# Substitutions in a minibinder against a cyanobacterial ferredoxin domain

The target was a (2Fe-2S) ferredoxin domain-containing protein from Cyanophyceae.

Target sequence: MVENSQVERRLLVCQNRTCRKQGSAKILAAFQAFDTPNIAVEKSGCLGQCGNGPMVLVLPEEIWYSHVHIDKVSAVVEKHLLGGVPVKKMLYS

Starting binder sequence: SSSNGNGNDEDDEFIRFFARYVARRSKSPREAERKVRAHLREIFYDDPKGFRRLAKQARRNIRRYFAR

Predicted starting complex, target first:
Amino acid sequence: MVENSQVERRLLVCQNRTCRKQGSAKILAAFQAFDTPNIAVEKSGCLGQCGNGPMVLVLPEEIWYSHVHIDKVSAVVEKHLLGGVPVKKMLYS
Amino acid sequence: SSSNGNGNDEDDEFIRFFARYVARRSKSPREAERKVRAHLREIFYDDPKGFRRLAKQARRNIRRYFAR
């Protein structure tokens, strides 16, 4: 089943102090560099997952990614944001 | 990929993808290089050595894309 990709999504990158120490400011900027008009890339406060960062949450699906380092940004963009399929091995649950 | 690299391999993997992504959406190598450099300044604002290295790598990837 293929959902319509025009549905607006939000990708939240945690900017809490702990996540920033793990590099999440770099990760936010990396996500913001891609042109994804149906997806809003936003900074977020604490997502409640200290120590597992950089943390990323995709809404409305409520998909949590942990340890989102720079090499993983490409995978999330290509597969999830552009391709519509969550990156299963990165999921945090 | 995983031929002994750490840290740098992660950045290299990102820039290979990103440079190609921008090149596909640019009219010329100069346009692509300008856009990539602007974003790299934001992404690697606290790593001037990394910025310079990755900008050079991005330029090579962009030029190769347009030369095919």

All structures and binding effects described here were computed rather than measured.

## 1. I43V

Judged against the reference (the best design so far, initially the starting binder), I43V in binder helix 2 conferred greatly diminished predicted binding. I43 had rested against target K26, A29 and A30, whereas the valine design could not be placed reliably. This interface apparently could not spare even a methylene group.

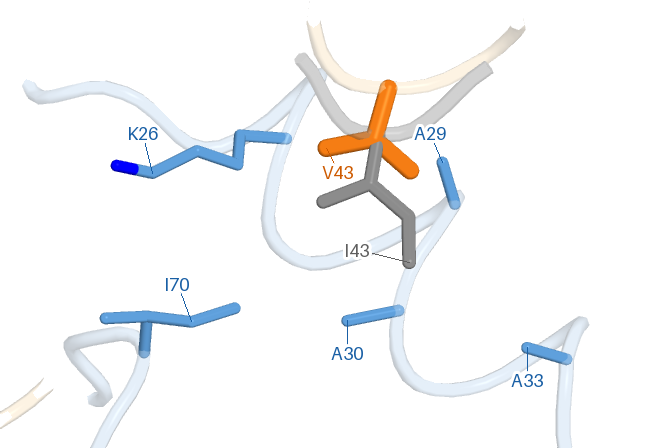
I43V overlaid on the earlier pose, with the old side chain gray, the new one orange, and target residues including K26, A29 and A30 blue. Here and below, any dashes link polar atoms that lie close in one sampled model; only those that persist from model to model count as bonds in the text.

## 2. E10I

There was reason to expect that E10I, in binder helix 1, made binding weaker. Isoleucine kept the contact with target D71 and removed a close pairing of negative charges. The contacts did not explain the loss, although a hydrocarbon may be a poor neighbour for a carboxylate.

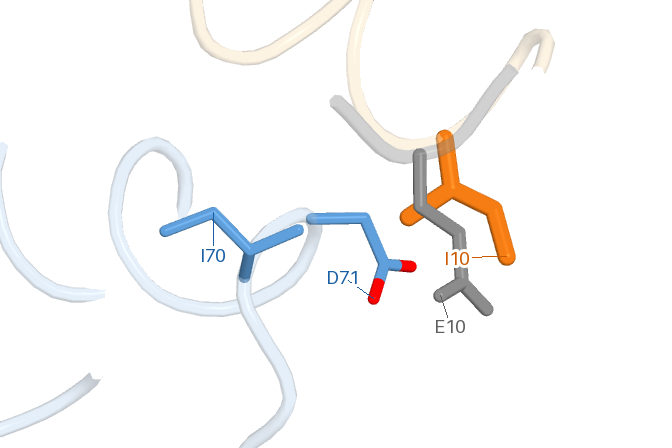
E10I beside target I70 and D71.

## 3. F14L

Predicted affinity following F14L in helix 1 turned out far lower. Binder F14 had lain against target A30, F34 and I70, and leucine left no dependable binding mode. This hydrophobic patch probably needed the broad aromatic ring.

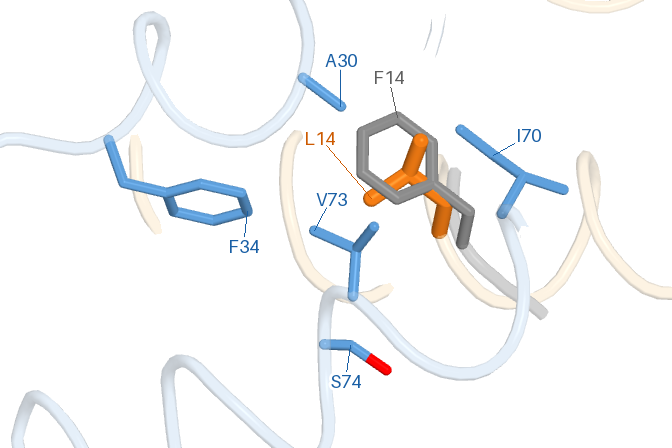
F14L with target A30, F34 and I70.

## 4. E42Y

Compared with the reference, E42Y in helix 2 conferred essentially no change in predicted binding. Glutamate had only grazed target A29, while tyrosine packed against it. The added contact brought no evident benefit, and the substitution was not kept.

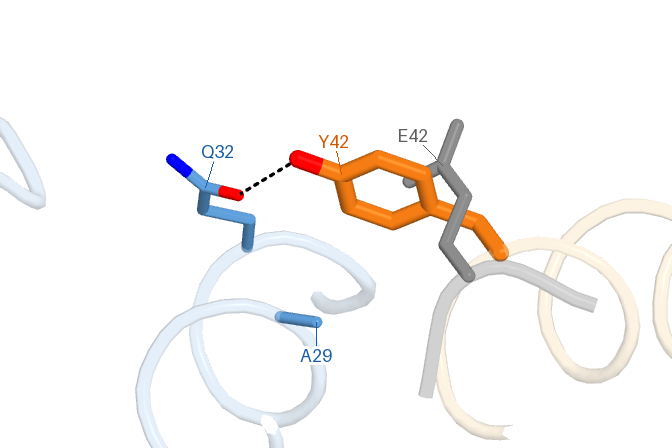
E42Y near target A29 and Q32.

## 5. H39F

H39F in helix 2 was expected to make binding much weaker. Histidine had touched target A33, but with phenylalanine the arrangement of the complex became uncertain. The site may have required a polar group, which the new ring lacked.

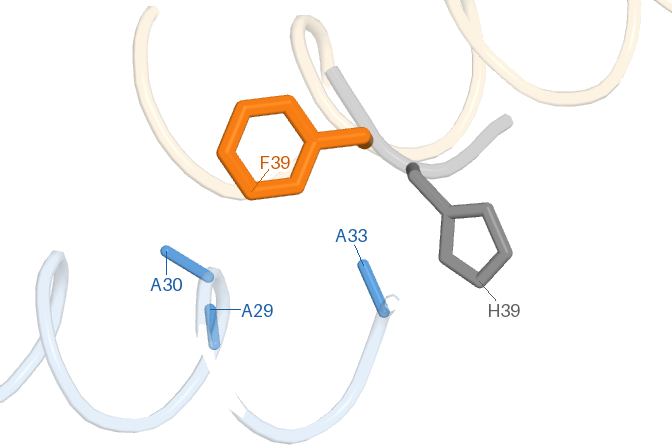
H39F with target A29, A30 and A33.

## 6. F17N

Computed affinity following F17N in helix 1 turned out higher, and this design became the reference. Phenylalanine had contacted target F34, S74 and E78. Asparagine retained only S74, while binder loop residue F44 gained contact with target I70. A smaller, polar side chain may have suited this partly polar surface and let the binder settle differently.

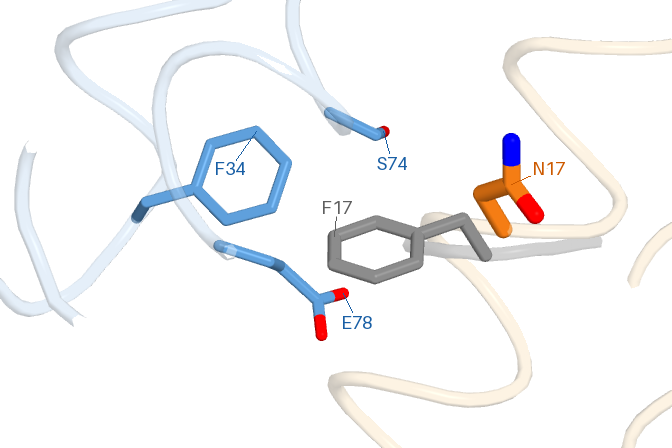
F17N facing target F34, S74 and E78.

## 7. F14I

Against the new reference, F14I conferred sharply diminished predicted binding. The ring's packing with target A30, F34 and I70 gave way to an unreliable complex. As with leucine, hydrophobicity alone seemed unable to replace phenylalanine's size and flat shape.

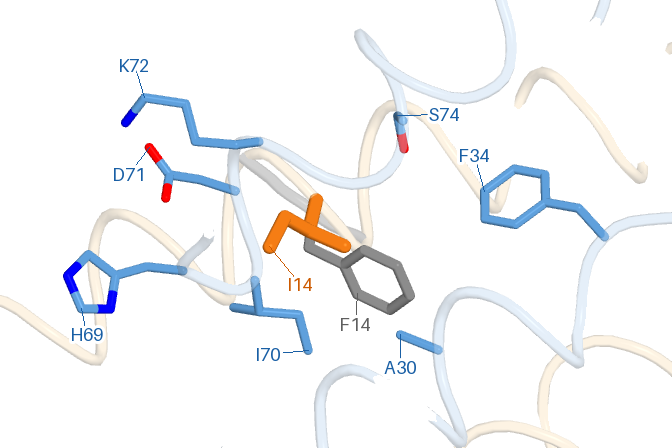
F14I overlaid on the earlier pose, near target A30, F34 and I70.

## 8. H39K

There was reason to expect that H39K made binding stronger, and it was carried forward with F17N. Lysine preserved the contact with target A33 and added a salt bridge to target D35, a natural pairing for a hydrocarbon stem with a positive tip. Binder Y21 also shifted its hydrogen bond from the backbone of target D35 to that of F34, and gained packing against target E78 and L82. Either effect may have contributed.

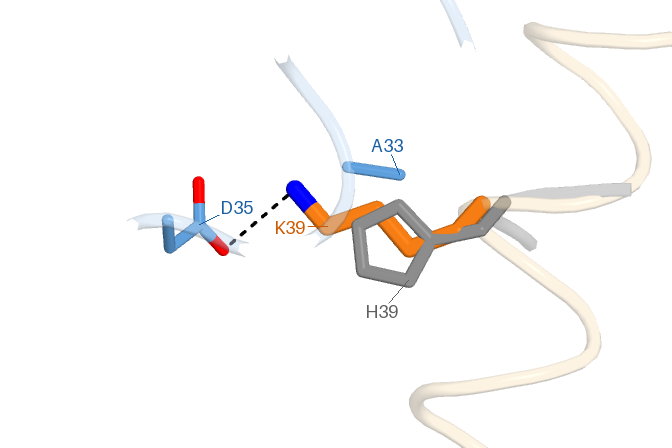
H39K with target A33 and D35.

## 9. I43V

Predicted affinity following I43V, now made in the updated reference, turned out about unchanged. Valine lost target K26 but still met A29 and A30. The contrast with design 1 suggested that an interface carrying both F17N and H39K could absorb a small packing loss. The reference kept isoleucine.

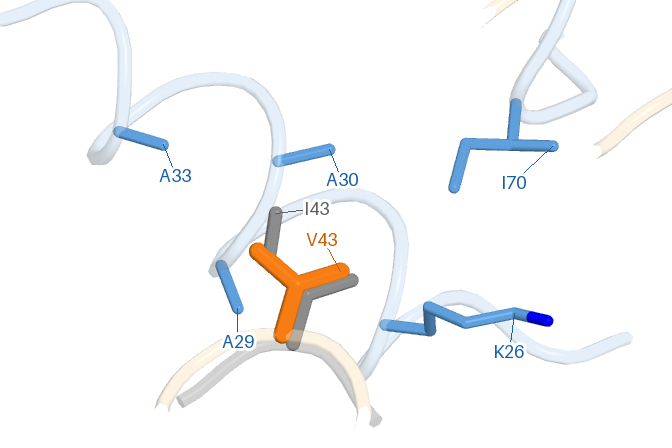
I43V against target K26, A29 and A30.

## 10. E10D

Judged against the reference, E10D conferred no appreciable change in modelled binding and was not adopted. The shorter acid still touched target D71, with the same unfavourable pairing of charges. Side-chain length seemed to matter little.

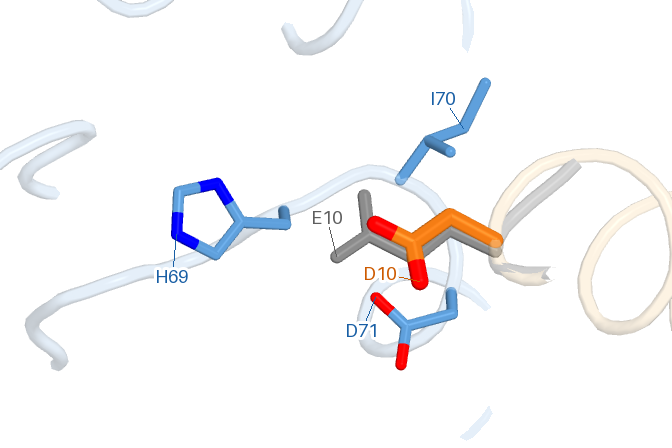
E10D near target H69, I70 and D71.

## 11. I43Y

I43Y was expected to make binding far weaker. Tyrosine kept target A29 but lost K26 and A30. Elsewhere, binder Y21 parted from target E78 and L82, and binder E13 approached the like-charged target D71. The bulky ring probably fitted poorly against the target helix and displaced the binder.

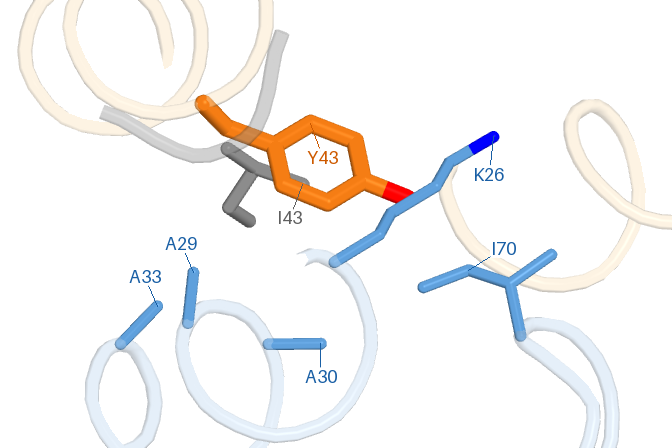
I43Y with target K26, A29 and A30.

## 12. E10Q

Computed affinity following E10Q turned out much the same, so glutamate stayed. Glutamine touched target D71 without charge repulsion, but binder D11 lost its salt bridge to target K26. These effects may have cancelled, or both may have been minor.

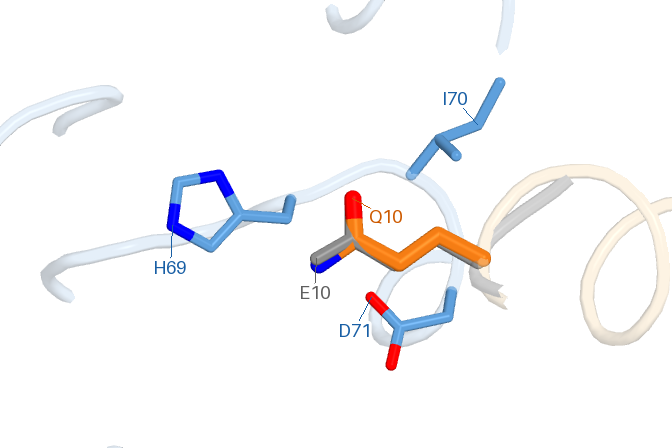
E10Q beside target H69, I70 and D71.

## 13. I43Q

Relative to the reference, I43Q conferred greatly diminished predicted binding, and no trustworthy placement emerged. Isoleucine had covered target A29, A30 and K26. A polar amide was presumably ill suited to alanine methyl groups and a lysine stem.

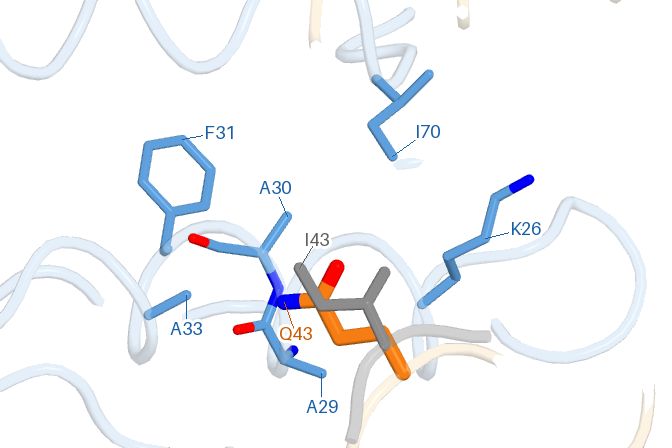
I43Q overlaid on the earlier pose, near target K26, A29 and A30.

## 14. D11V

There was reason to expect that D11V in helix 1 made binding neither stronger nor weaker, and it was not kept. Valine gave up the salt bridge to target K26 and only brushed target I70, while binder F14 gained contact with target V73. The bridge therefore appeared dispensable.

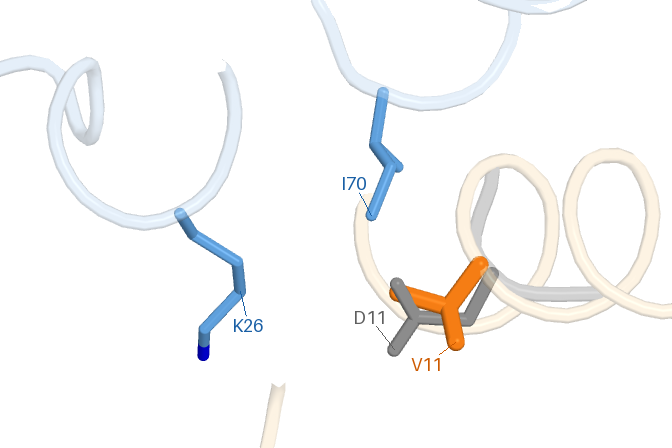
D11V with target K26 and I70.

## 15. K39L

Predicted affinity following K39L turned out far lower. Leucine packed against target A29 and A33 but could not form the salt bridge to D35. Binder Y21 lost target E78 and L82, and its hydrogen bond returned from the target's F34 backbone to that of D35. This reversal of design 8 suggested that lysine's charge also helped to seat helix 1.

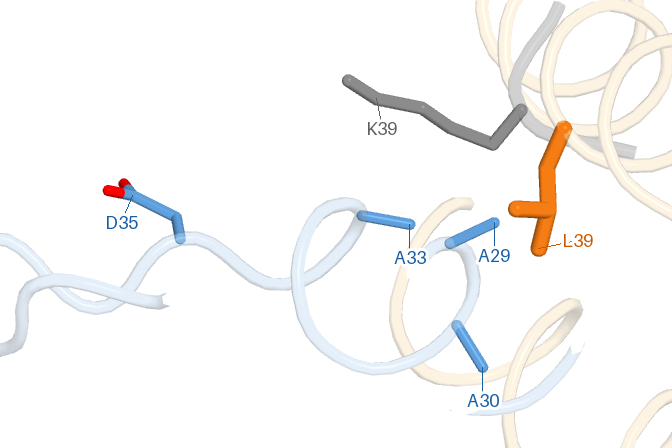
K39L with target A29, A33 and D35.

## 16. Y21L

Judged against the reference, Y21L in helix 1 conferred severely diminished predicted binding. Tyrosine had packed against target F34, E78 and L82 while hydrogen bonding to the F34 backbone. Leucine offered neither ring nor hydroxyl, which may explain why the binder found no well-defined position.

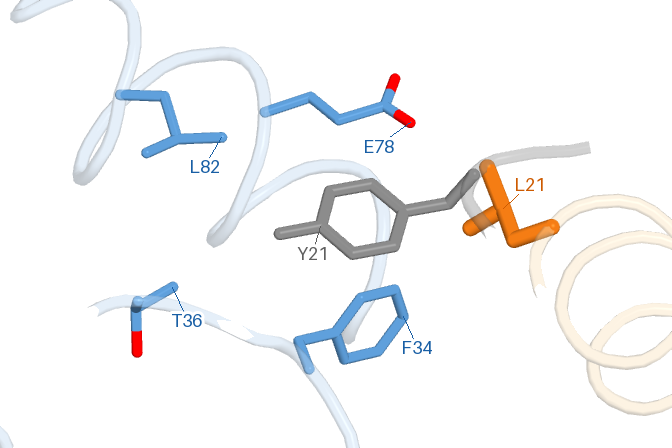
Y21L near target F34, E78 and L82.

## 17. Y21R

Y21R was expected to make binding much weaker. Arginine can donate hydrogen bonds and might have paired with target E78, yet no credible complex resulted. A flexible, charged chain apparently could not reproduce tyrosine's fit against target F34 and L82.

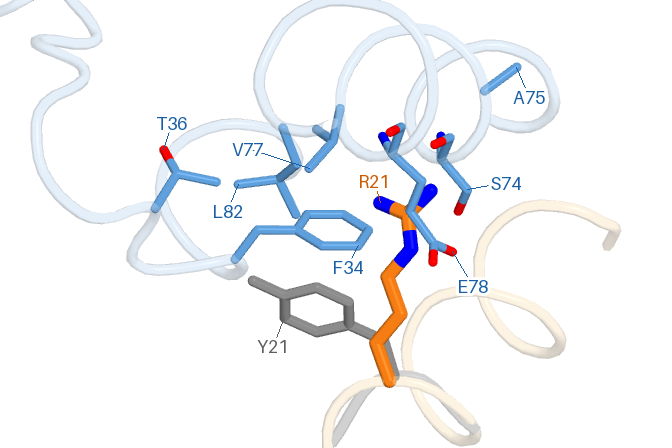
Y21R overlaid on the earlier pose, near target F34, E78 and L82.

## 18. N17H

Modelled affinity following N17H turned out essentially unchanged, and asparagine was retained. Histidine made the same contact with target S74, consistent with a site that accepted different polar side chains.

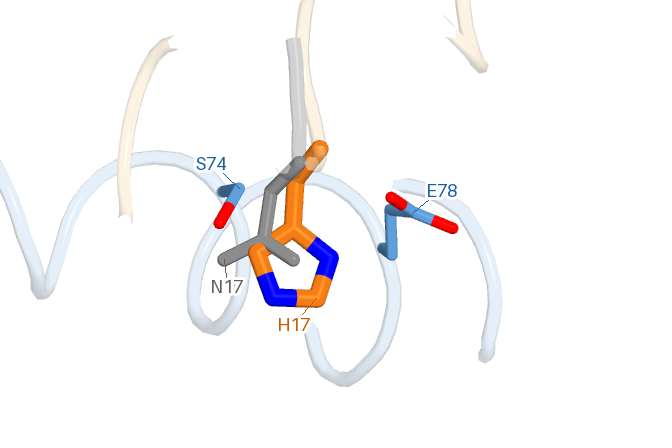
N17H facing target S74 and E78.

## 19. F18M

Compared with the reference, F18M in helix 1 conferred greatly diminished predicted binding. Phenylalanine had spanned target A33 and F34, whereas methionine reached only F34, and binder Y21 lost contact with target E78. The rigid ring probably both covered the patch and supported neighbouring packing.

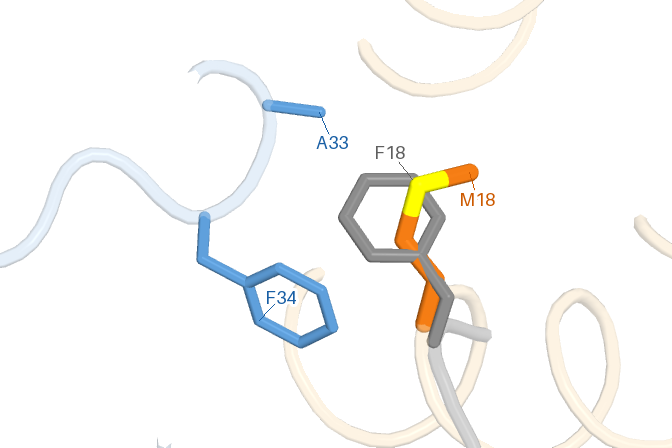
F18M against target A33 and F34.

## The resulting binder and the target's preferences

The best design was design 8, which carried F17N and H39K and was predicted to bind far better than the starting binder, with a confidently modelled interface.

Final binder sequence: SSSNGNGNDEDDEFIRNFARYVARRSKSPREAERKVRAKLREIFYDDPKGFRRLAKQARRNIRRYFAR

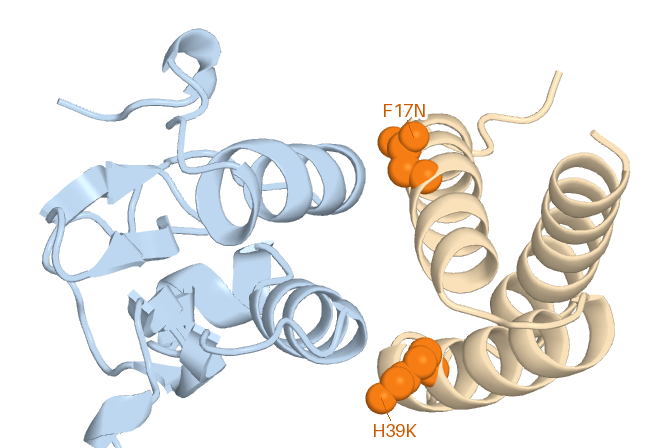
The final complex, with the target pale blue, the binder pale orange, and the F17N and H39K side chains as orange spheres.

The predictions favoured aromatic side chains at binder F14, F18 and Y21, gathered around target F34, with the tyrosine also hydrogen bonding to the target backbone. On helix 2, they favoured lysine at 39 to pair with target D35, and a compact, branched hydrophobe at 43 to cover target A29 and A30. Isoleucine was the safer choice there, since valine was tolerated only in the improved binder. Binder position 17, opposite target S74, did best with polar asparagine or histidine.

Binder positions 11 and 42 tolerated the substitutions tried, and position 10 accepted polar alternatives. The choices to avoid, by these predictions, were non-aromatic residues at 14, 18 or 21, hydrophobic residues at 39, bulky or polar residues at 43, and isoleucine at 10.